# Minibinder design against a neuronal pentraxin-2-like protein

The target was a neuronal pentraxin-2-like protein from Ptychodera flava, possibly a single domain of it.

Target sequence: MAAVTACLWVKTSPPGTKATLVSYAASTHDNEFVMDPAASLMLYVKGTQLSADLNVADGQWHHVCATWSSNGGNWAYYDNGAVFRTGSGLRSGDTITGGGIITLGQEQDKVGGN

Starting 67-residue minibinder: GRLLILASFYADVENPEEAIAKEREEKKDEAKEFEEEAEKNKGEAVIEVRPTPDENGTFEAAFAYDD

Computed backbone of the complex, before any changes:
């Protein structure tokens, strides 16, 4: 995958540091694509992490999206349809490995296991 | 506390802002319905996986739990 867009309608309370919203593990990395924690979101691509510092753990519904592109390593976080933070150079030229396992929440797995 | 997630994944989307706006509007009602369903199953984890009709092979998943 040369680009990923992951979108969530999410509601959580209390403001927690424990929730991993999305964790995608593939054969190449356990942290192939990750959005956590809910109170201060980071973005992981192929084990490389950065802080977007978006808090969605305030007890309200949020529409949260994270985007990434191999072209330039460009990434963005969106909150309720508006861009919140962007950056570049995150794993530029790499691809996200397919065929992995997606986990939502605190390791409650609906697509595959740990 | 309760954690509710309705997630959609898209591979190789060229115009993510357009996809985001469409996703937000189309899934808003589903998020509300999922919250109502999770309330009926209070104290249980609720997990759903729904295939999306996207040509890029994307999917939907829903998750809820009570602490």
């Amino acid at each position: 995958m040369a680009a990923v867009t992951a979108c969530l309608w999410v509601k959580t309370s209390p403001p927690g540091t424990k929730a991993t919203l999305v964790s995608y593990a593939a054969s190449t990395h356990d942290n192939e694509f990750v959005m956590d924690p809910a109170a201060s979101l980071m973005l992981y691509v192929k084990g490389t992490q950065l802080s977007a510092d978006l808090n969605v753990a305030d007890g309200q519904w949020h529409h949260v999206c994270a985007t990434w592109s191999s072209n330039g390593g460009n990434w963005a976080y969106y909150d309720n349809g508006a861009v919140f933070r962007t950056g570049s150079g995150l794993r530029s030229g790499d691809t996200i490995t397919g065929g992995g396992i997606i986990t939502l929440g605190q390791e409650q797995d609906k697509v595959g296991g740990n | 506390g309760r954690l509710l997630i309705l997630a959609s994944f898209y591979a190789d989307v060229e115009n993510p802002e357009e996809a985001i706006a469409k996703e937000r509007e189309e899934k808003k009602d589903e998020a509300k319905e999922f919250e109502e369903e999770a309330e009926k199953n209070k104290g249980e984890a609720v997990i759903e996986v729904r295939p999306t009709p996207d040509e890029n092979g994307t999917f939907e998943a829903a998750f809820a739990y009570d602490d």

The site centered on the target strand running from Ala3 to Thr12. The binder's first strand paired with it through backbone hydrogen bonds, facing target Leu21, Val22, Ile102 and Leu104, while its first helix lay across target Trp9, Trp61, His63 and Tyr78.

All complexes were modeled, and every binding outcome is a prediction drawn from them, not a measurement. Each trial changed the incumbent, the best binder up to that point.

## Trial 1

The changes S8T, F9M and R50M were predicted to be neutral for binding and were not adopted. Thr8 preserved the backbone bond to target Cys7. Phe9 had rested against target Ala6, Val22 and Ile102, whereas Met9 met Val4, Ala6 and Phe33, suggesting that a flexible hydrophobe could find alternative packing. Met50, in a loop, only grazed target Ile102.

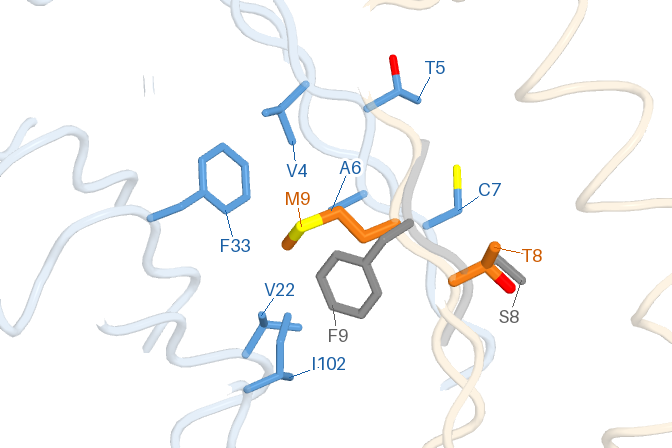
F9M and S8T near target Ala6, Cys7, Phe33 and Ile102, with old side chains gray, new ones orange and target residues blue. The close-ups each come from a single predicted structure, whose polar contacts are dashed; the discussion ignores those that don't recur across predictions.

## Trial 2

K22R, R24K and R50M seemed to leave modeled complex formation unaffected, so the incumbent stayed. On the helix, Lys24 lay against target Trp9, His63 and Asn80 as arginine had, plausibly because both offer a long aliphatic stem. It lost the hydrogen bond to Asn80's backbone but added a backbone bond to His63. Positions 22 and 50 made no lasting contact.

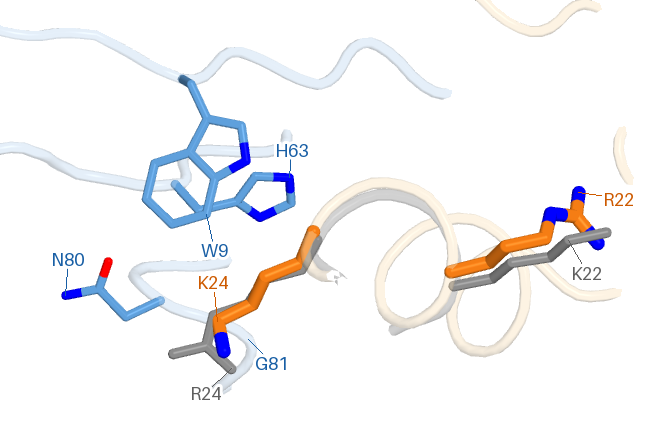
R24K and K22R, with target Trp9, His63, Asn80 and Gly81.

## Trial 3

With L4W, K28Y and A62Y introduced, the design became a weaker predicted binder and was dropped. Trp4 retained leucine's contacts with target Lys11 and Trp61 and reached Ser13, but neighboring binder Leu3 shifted from target Thr12 to Ala19. Tyr28 leaned on target Trp9 as lysine had, and Tyr62 stayed off the interface. The contacts revealed no clear culprit.

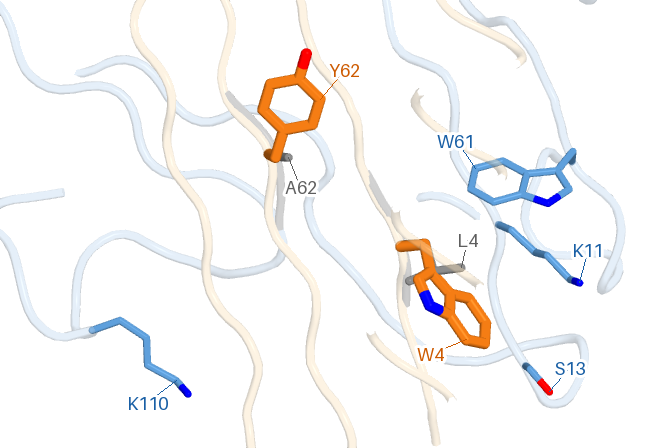
L4W and A62Y, with target Lys11, Ser13, Trp61 and Lys110.

## Trial 4

With L6F, F9H and A62Y, the binder was expected to grip the target worse, and the incumbent stood. Phe6 added side-chain contact with target Trp9, but His9 gave up Val22 and Ile102 and merely brushed Thr5 and Ala6. Binder Asp12 also lost hydrogen bonds to the target backbone. A polar ring probably suited this greasy patch poorly, though the change was not isolated.

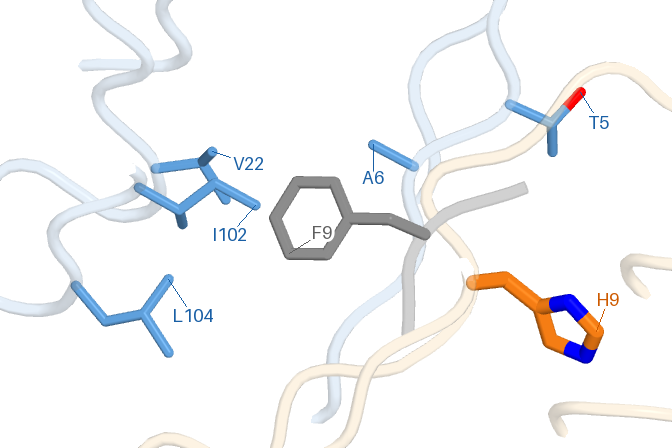
F9H, with target Thr5, Ala6, Val22, Ile102 and Leu104.

## Trial 5

Upon G1Y, L6W and A61D, the complex was predicted to form far less readily, and the variant was discarded. No reliable binding arrangement emerged. In the incumbent, Gly1 had skimmed target Ser13 and Pro14, Leu6 had paired with Trp9, and Ala61 had sat close to Leu104. Added bulk, or a charge beside that leucine, could have been responsible.

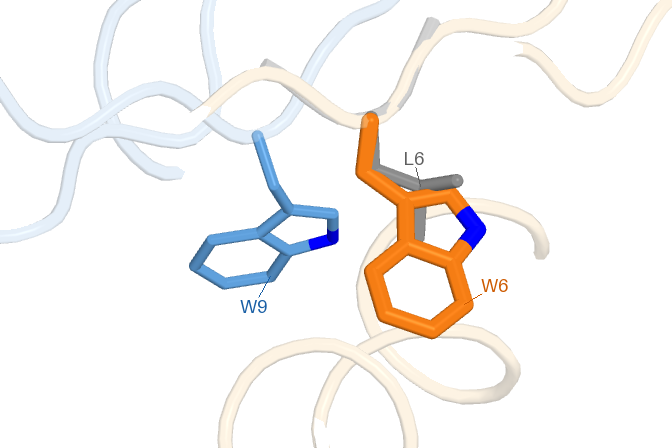
L6W beside target Trp9.

## Trial 6

E48V and R50M produced no net change in predicted binding and were set aside. Val48, on the second strand, stayed clear of the target. Met50 reached target Ile101, which arginine had not, while binder Arg24 lost its bond to the backbone of target Asn80. The extra hydrophobic contact brought no evident advantage.

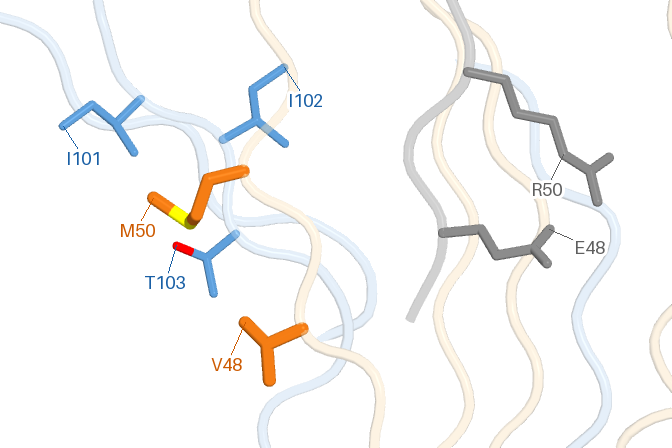
R50M and E48V, with target Ile101, Ile102 and Thr103 and the old binder laid onto the new pose.

## Trial 7

E23D and I47S were predicted to stabilize binding, and both entered the incumbent. Glu23 had rested against target Cys7 and His63. Asp23 kept those contacts and hydrogen-bonded to His63, as the backbone of binder Arg24 now did too. The shorter acid may have fitted the histidine better, although a contribution from Ser47, away from the interface, could not be excluded.

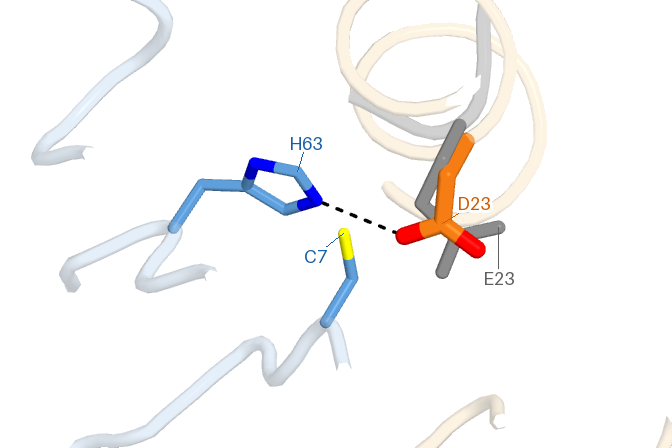
E23D beside target Cys7 and His63.

## Trial 8

Relative to the new incumbent, G1V, S8N and A31G seemed to disfavor the modeled complex and were rejected. Val1 remained peripheral, and Asn8 still paired with target Cys7. Gly31 lost most of alanine's contact with target Trp9 and Trp61, and binder Arg24 lost its backbone bond to Trp9. Removing the methyl group plausibly cost both packing and helix stability.

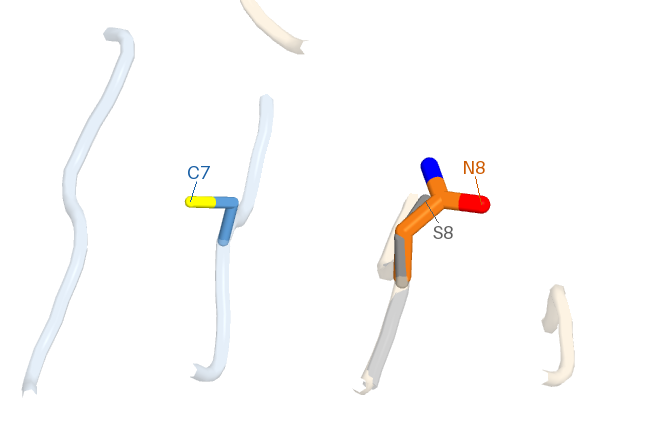
S8N beside target Cys7.

## Trial 9

With S8T and R24K, the design became neither a tighter nor a weaker predicted binder, leaving the incumbent in place. Thr8 maintained the pairing with target Cys7, and Lys24 reproduced arginine's contacts with target Trp9, His63 and Asn80. Both behaved as conservative replacements.

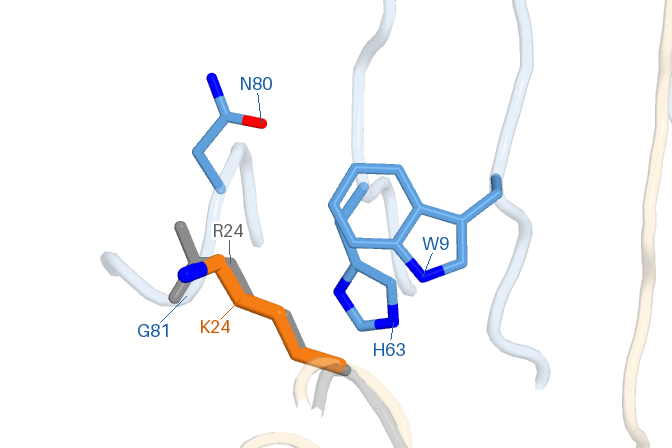
R24K, with target Trp9, His63, Asn80 and Gly81.

## Trial 10

With F9N, R24S and K27I, the binder was predicted to grip far worse, and none was kept. The model found no dependable placement for it. Phe9 had covered target Ala6, Val22 and Ile102, and Arg24 had spanned Trp9, His63 and Asn80, so short polar replacements probably stripped packing from strand and helix at once. Lys27 had only skirted target Trp9.

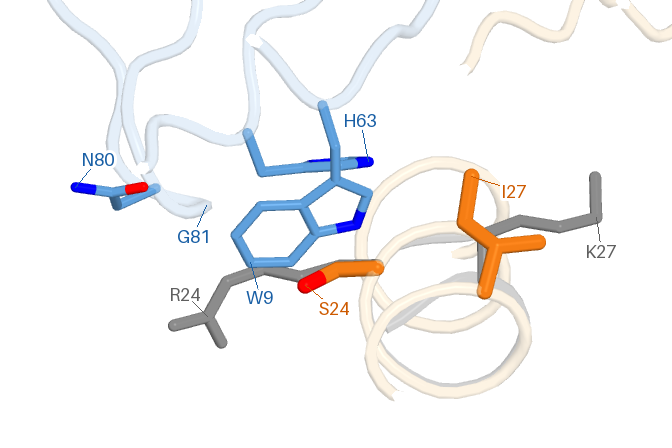
R24S and K27I, with target Trp9, His63, Asn80 and Gly81.

## Trial 11

Upon E17F, D23S and K27E, the modeled complex formed less readily, so the incumbent remained. Phe17 still touched target Tyr78 but could not supply glutamate's hydrogen bond. Ser23 bonded to target His63 without aspartate's packing against it, and Glu27 stayed marginal to target Trp9. Either loss along the helix might have mattered.

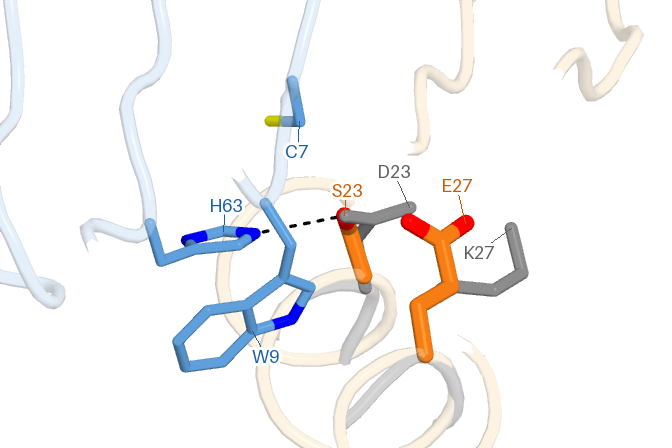
D23S and K27E, with target Cys7, Trp9 and His63.

## Trial 12

L4Q and D23E produced a loss in predicted binding and were not retained. Gln4 kept its backbone bond to target Lys11 and its contact with Trp61, though an amide is a less hydrophobic partner for an indole. The restored Glu23 also hydrogen-bonded to target His63, so that bond alone could not explain any advantage of aspartate.

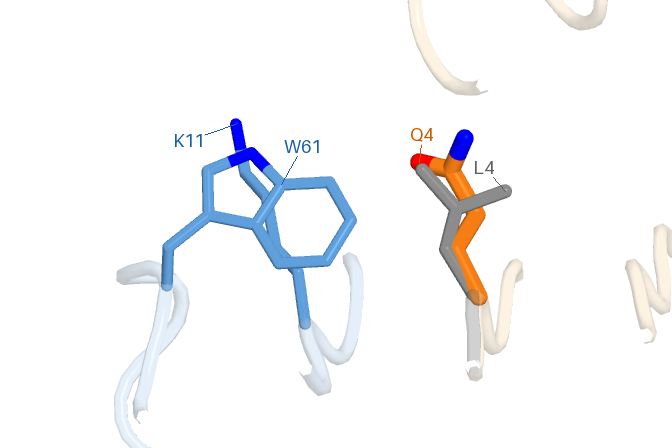
L4Q beside target Lys11 and Trp61.

## Trial 13

I5V, D12L and P16S were predicted to destabilize binding and went no further. Ile5 had nestled against target Leu8, Leu21 and Leu104, which the shorter valine scarcely reached. Leu12 kept its backbone pairing with target Ala3 but lost aspartate's side-chain bonds to the Ala2 and Ala3 backbone. Ser16 traded proline's contact with target Thr67 for a hydrogen bond to Thr5.

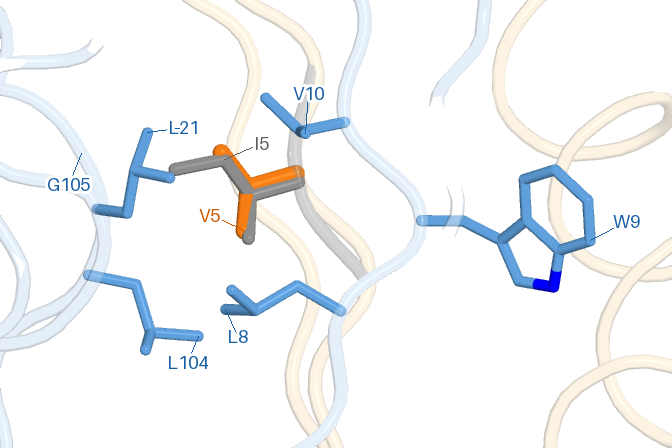
I5V, with target Leu8, Val10, Leu21 and Leu104.

## Trial 14

E48V, R50M and D66I seemed to favor modeled complex formation, and all were carried forward. None contacted the target steadily. Elsewhere, binder Leu3 gained target Ala19, and Arg2 settled against target Lys11 despite their like charges. Valine and isoleucine may have stabilized the binder's strands, but the contacts left the gain unexplained. Trial 6 had lacked D66I but also used an earlier incumbent, so it did not isolate that change.

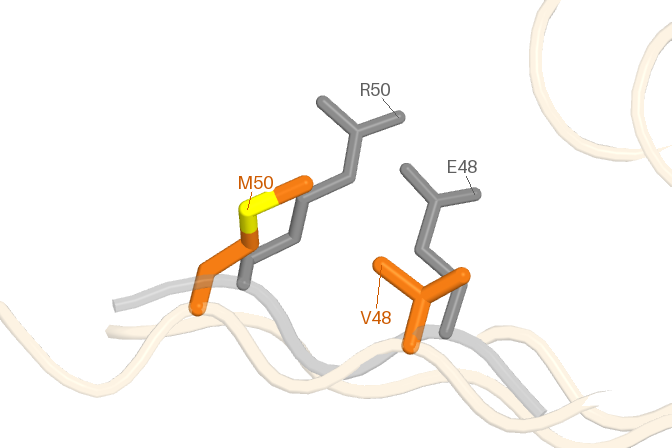
E48V and R50M, with no target residue close enough to be drawn.

## Trial 15

With L3K, D12F and P16A introduced, the design became a weaker predicted binder and was abandoned. Lys3 held target Thr12 and Ala19 but lost Gly105, and Ala16 made only faint contact with target Thr67. Phe12 picked up target Met1 while forfeiting the side-chain hydrogen bonds, as Leu12 had. The repetition suggested that the exposed backbone there preferred a polar partner.

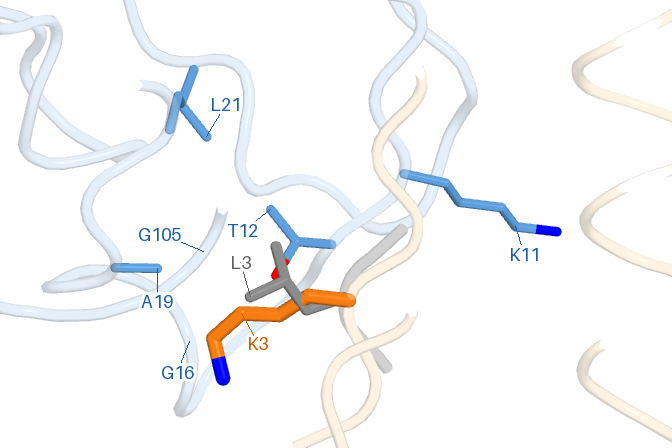
L3K, with target Thr12, Ala19, Leu21 and Gly105.

## Trial 16

With I5V, L6M and K28H, the binder was expected to grip worse, and the incumbent was retained. Met6 and His28 preserved their predecessors' contacts with target Trp9. Val5 kept target Leu8 but lost Leu21 and Leu104. As in trial 13, valine appeared too short for this cluster, although it was never tested alone.

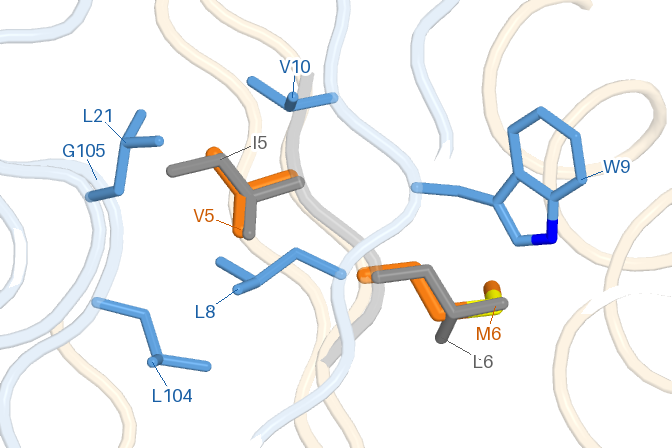
I5V and L6M, with target Leu8, Trp9, Leu21 and Leu104.

## Trial 17

Upon S8T, R24K and T52A, the complex was predicted to form more readily, and this became the incumbent. Thr8 still paired with target Cys7, while Lys24 kept arginine's contacts except the bond to target Asn80's backbone. Ala52 lay in a loop away from the target, so the contacts did not account for the gain. The first two changes had been neutral in trial 9, hinting at Ala52, but the background had since changed.

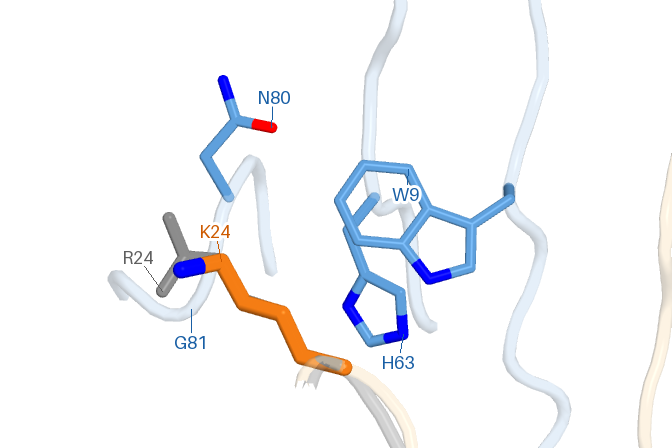
R24K, with target Trp9, His63, Asn80 and Gly81.

## Trial 18

G1D, D54K and D67N produced a loss in predicted binding and were left out. Asp1, like glycine, only brushed the target loop at Ser13 and Pro14, and it no longer reached Pro15. Loop positions 54 and 67 had no stable target contact before or after. The interface offered little explanation.

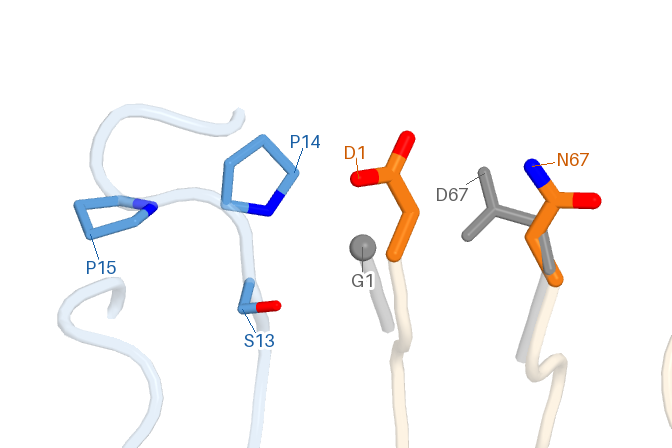
G1D and D67N, with target Ser13, Pro14 and Pro15.

## The final design

The best design came from trial 17 and carried S8T, E23D, R24K, I47S, E48V, R50M, T52A and D66I. Its predicted binding was far better than the starting design's, with a confidently modeled interface.

Final sequence: GRLLILATFYADVENPEEAIAKDKEEKKDEAKEFEEEAEKNKGEAVSVVMPAPDENGTFEAAFAYID

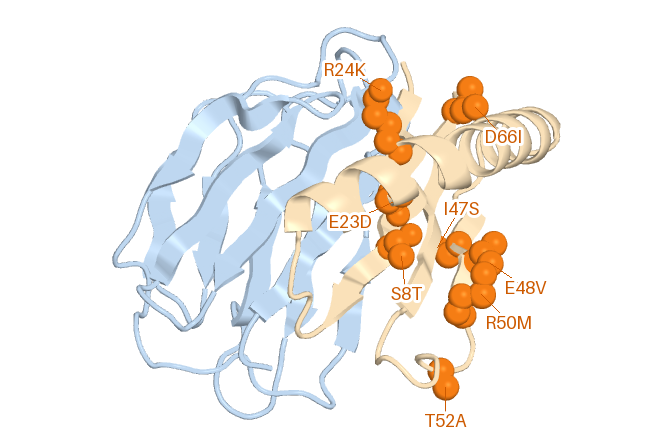
The final complex, with the target pale blue, the binder pale orange and side chains that differ from the start as orange spheres.

## What the predictions favored

The predictions favored a continuous binder strand paired with the target from Ala3 to Ser13. Its hydrophobic side chains were Leu3 near target Ala19, Leu4 against Trp61, Ile5 among Leu8, Leu21 and Leu104, and Phe9 over Ala6, Val22 and Ile102. Methionine was tolerated at position 9. Binder Phe59, Ala61 and Phe63 extended this nonpolar face, while Asp12 bonded to the target backbone.

On the helix, they favored Glu17 at target Tyr78, Asp23 at His63, a long lysine or arginine at 24 across Trp9 and His63, and Ala31 against both tryptophans. Binder Ile20, against target Cys65 and Tyr78, and Glu35, salt-bridged to target Lys11, were never varied. Every gain also included changes away from the interface.

Because changes came in groups, the cautions remained inferences. The predictions argued against polar residues at binder positions 3, 4, 9 and 61, aromatics at 4 and 6, valine at 5, hydrophobes at 12 and 17, and shrinking the side chains at 24 and 31.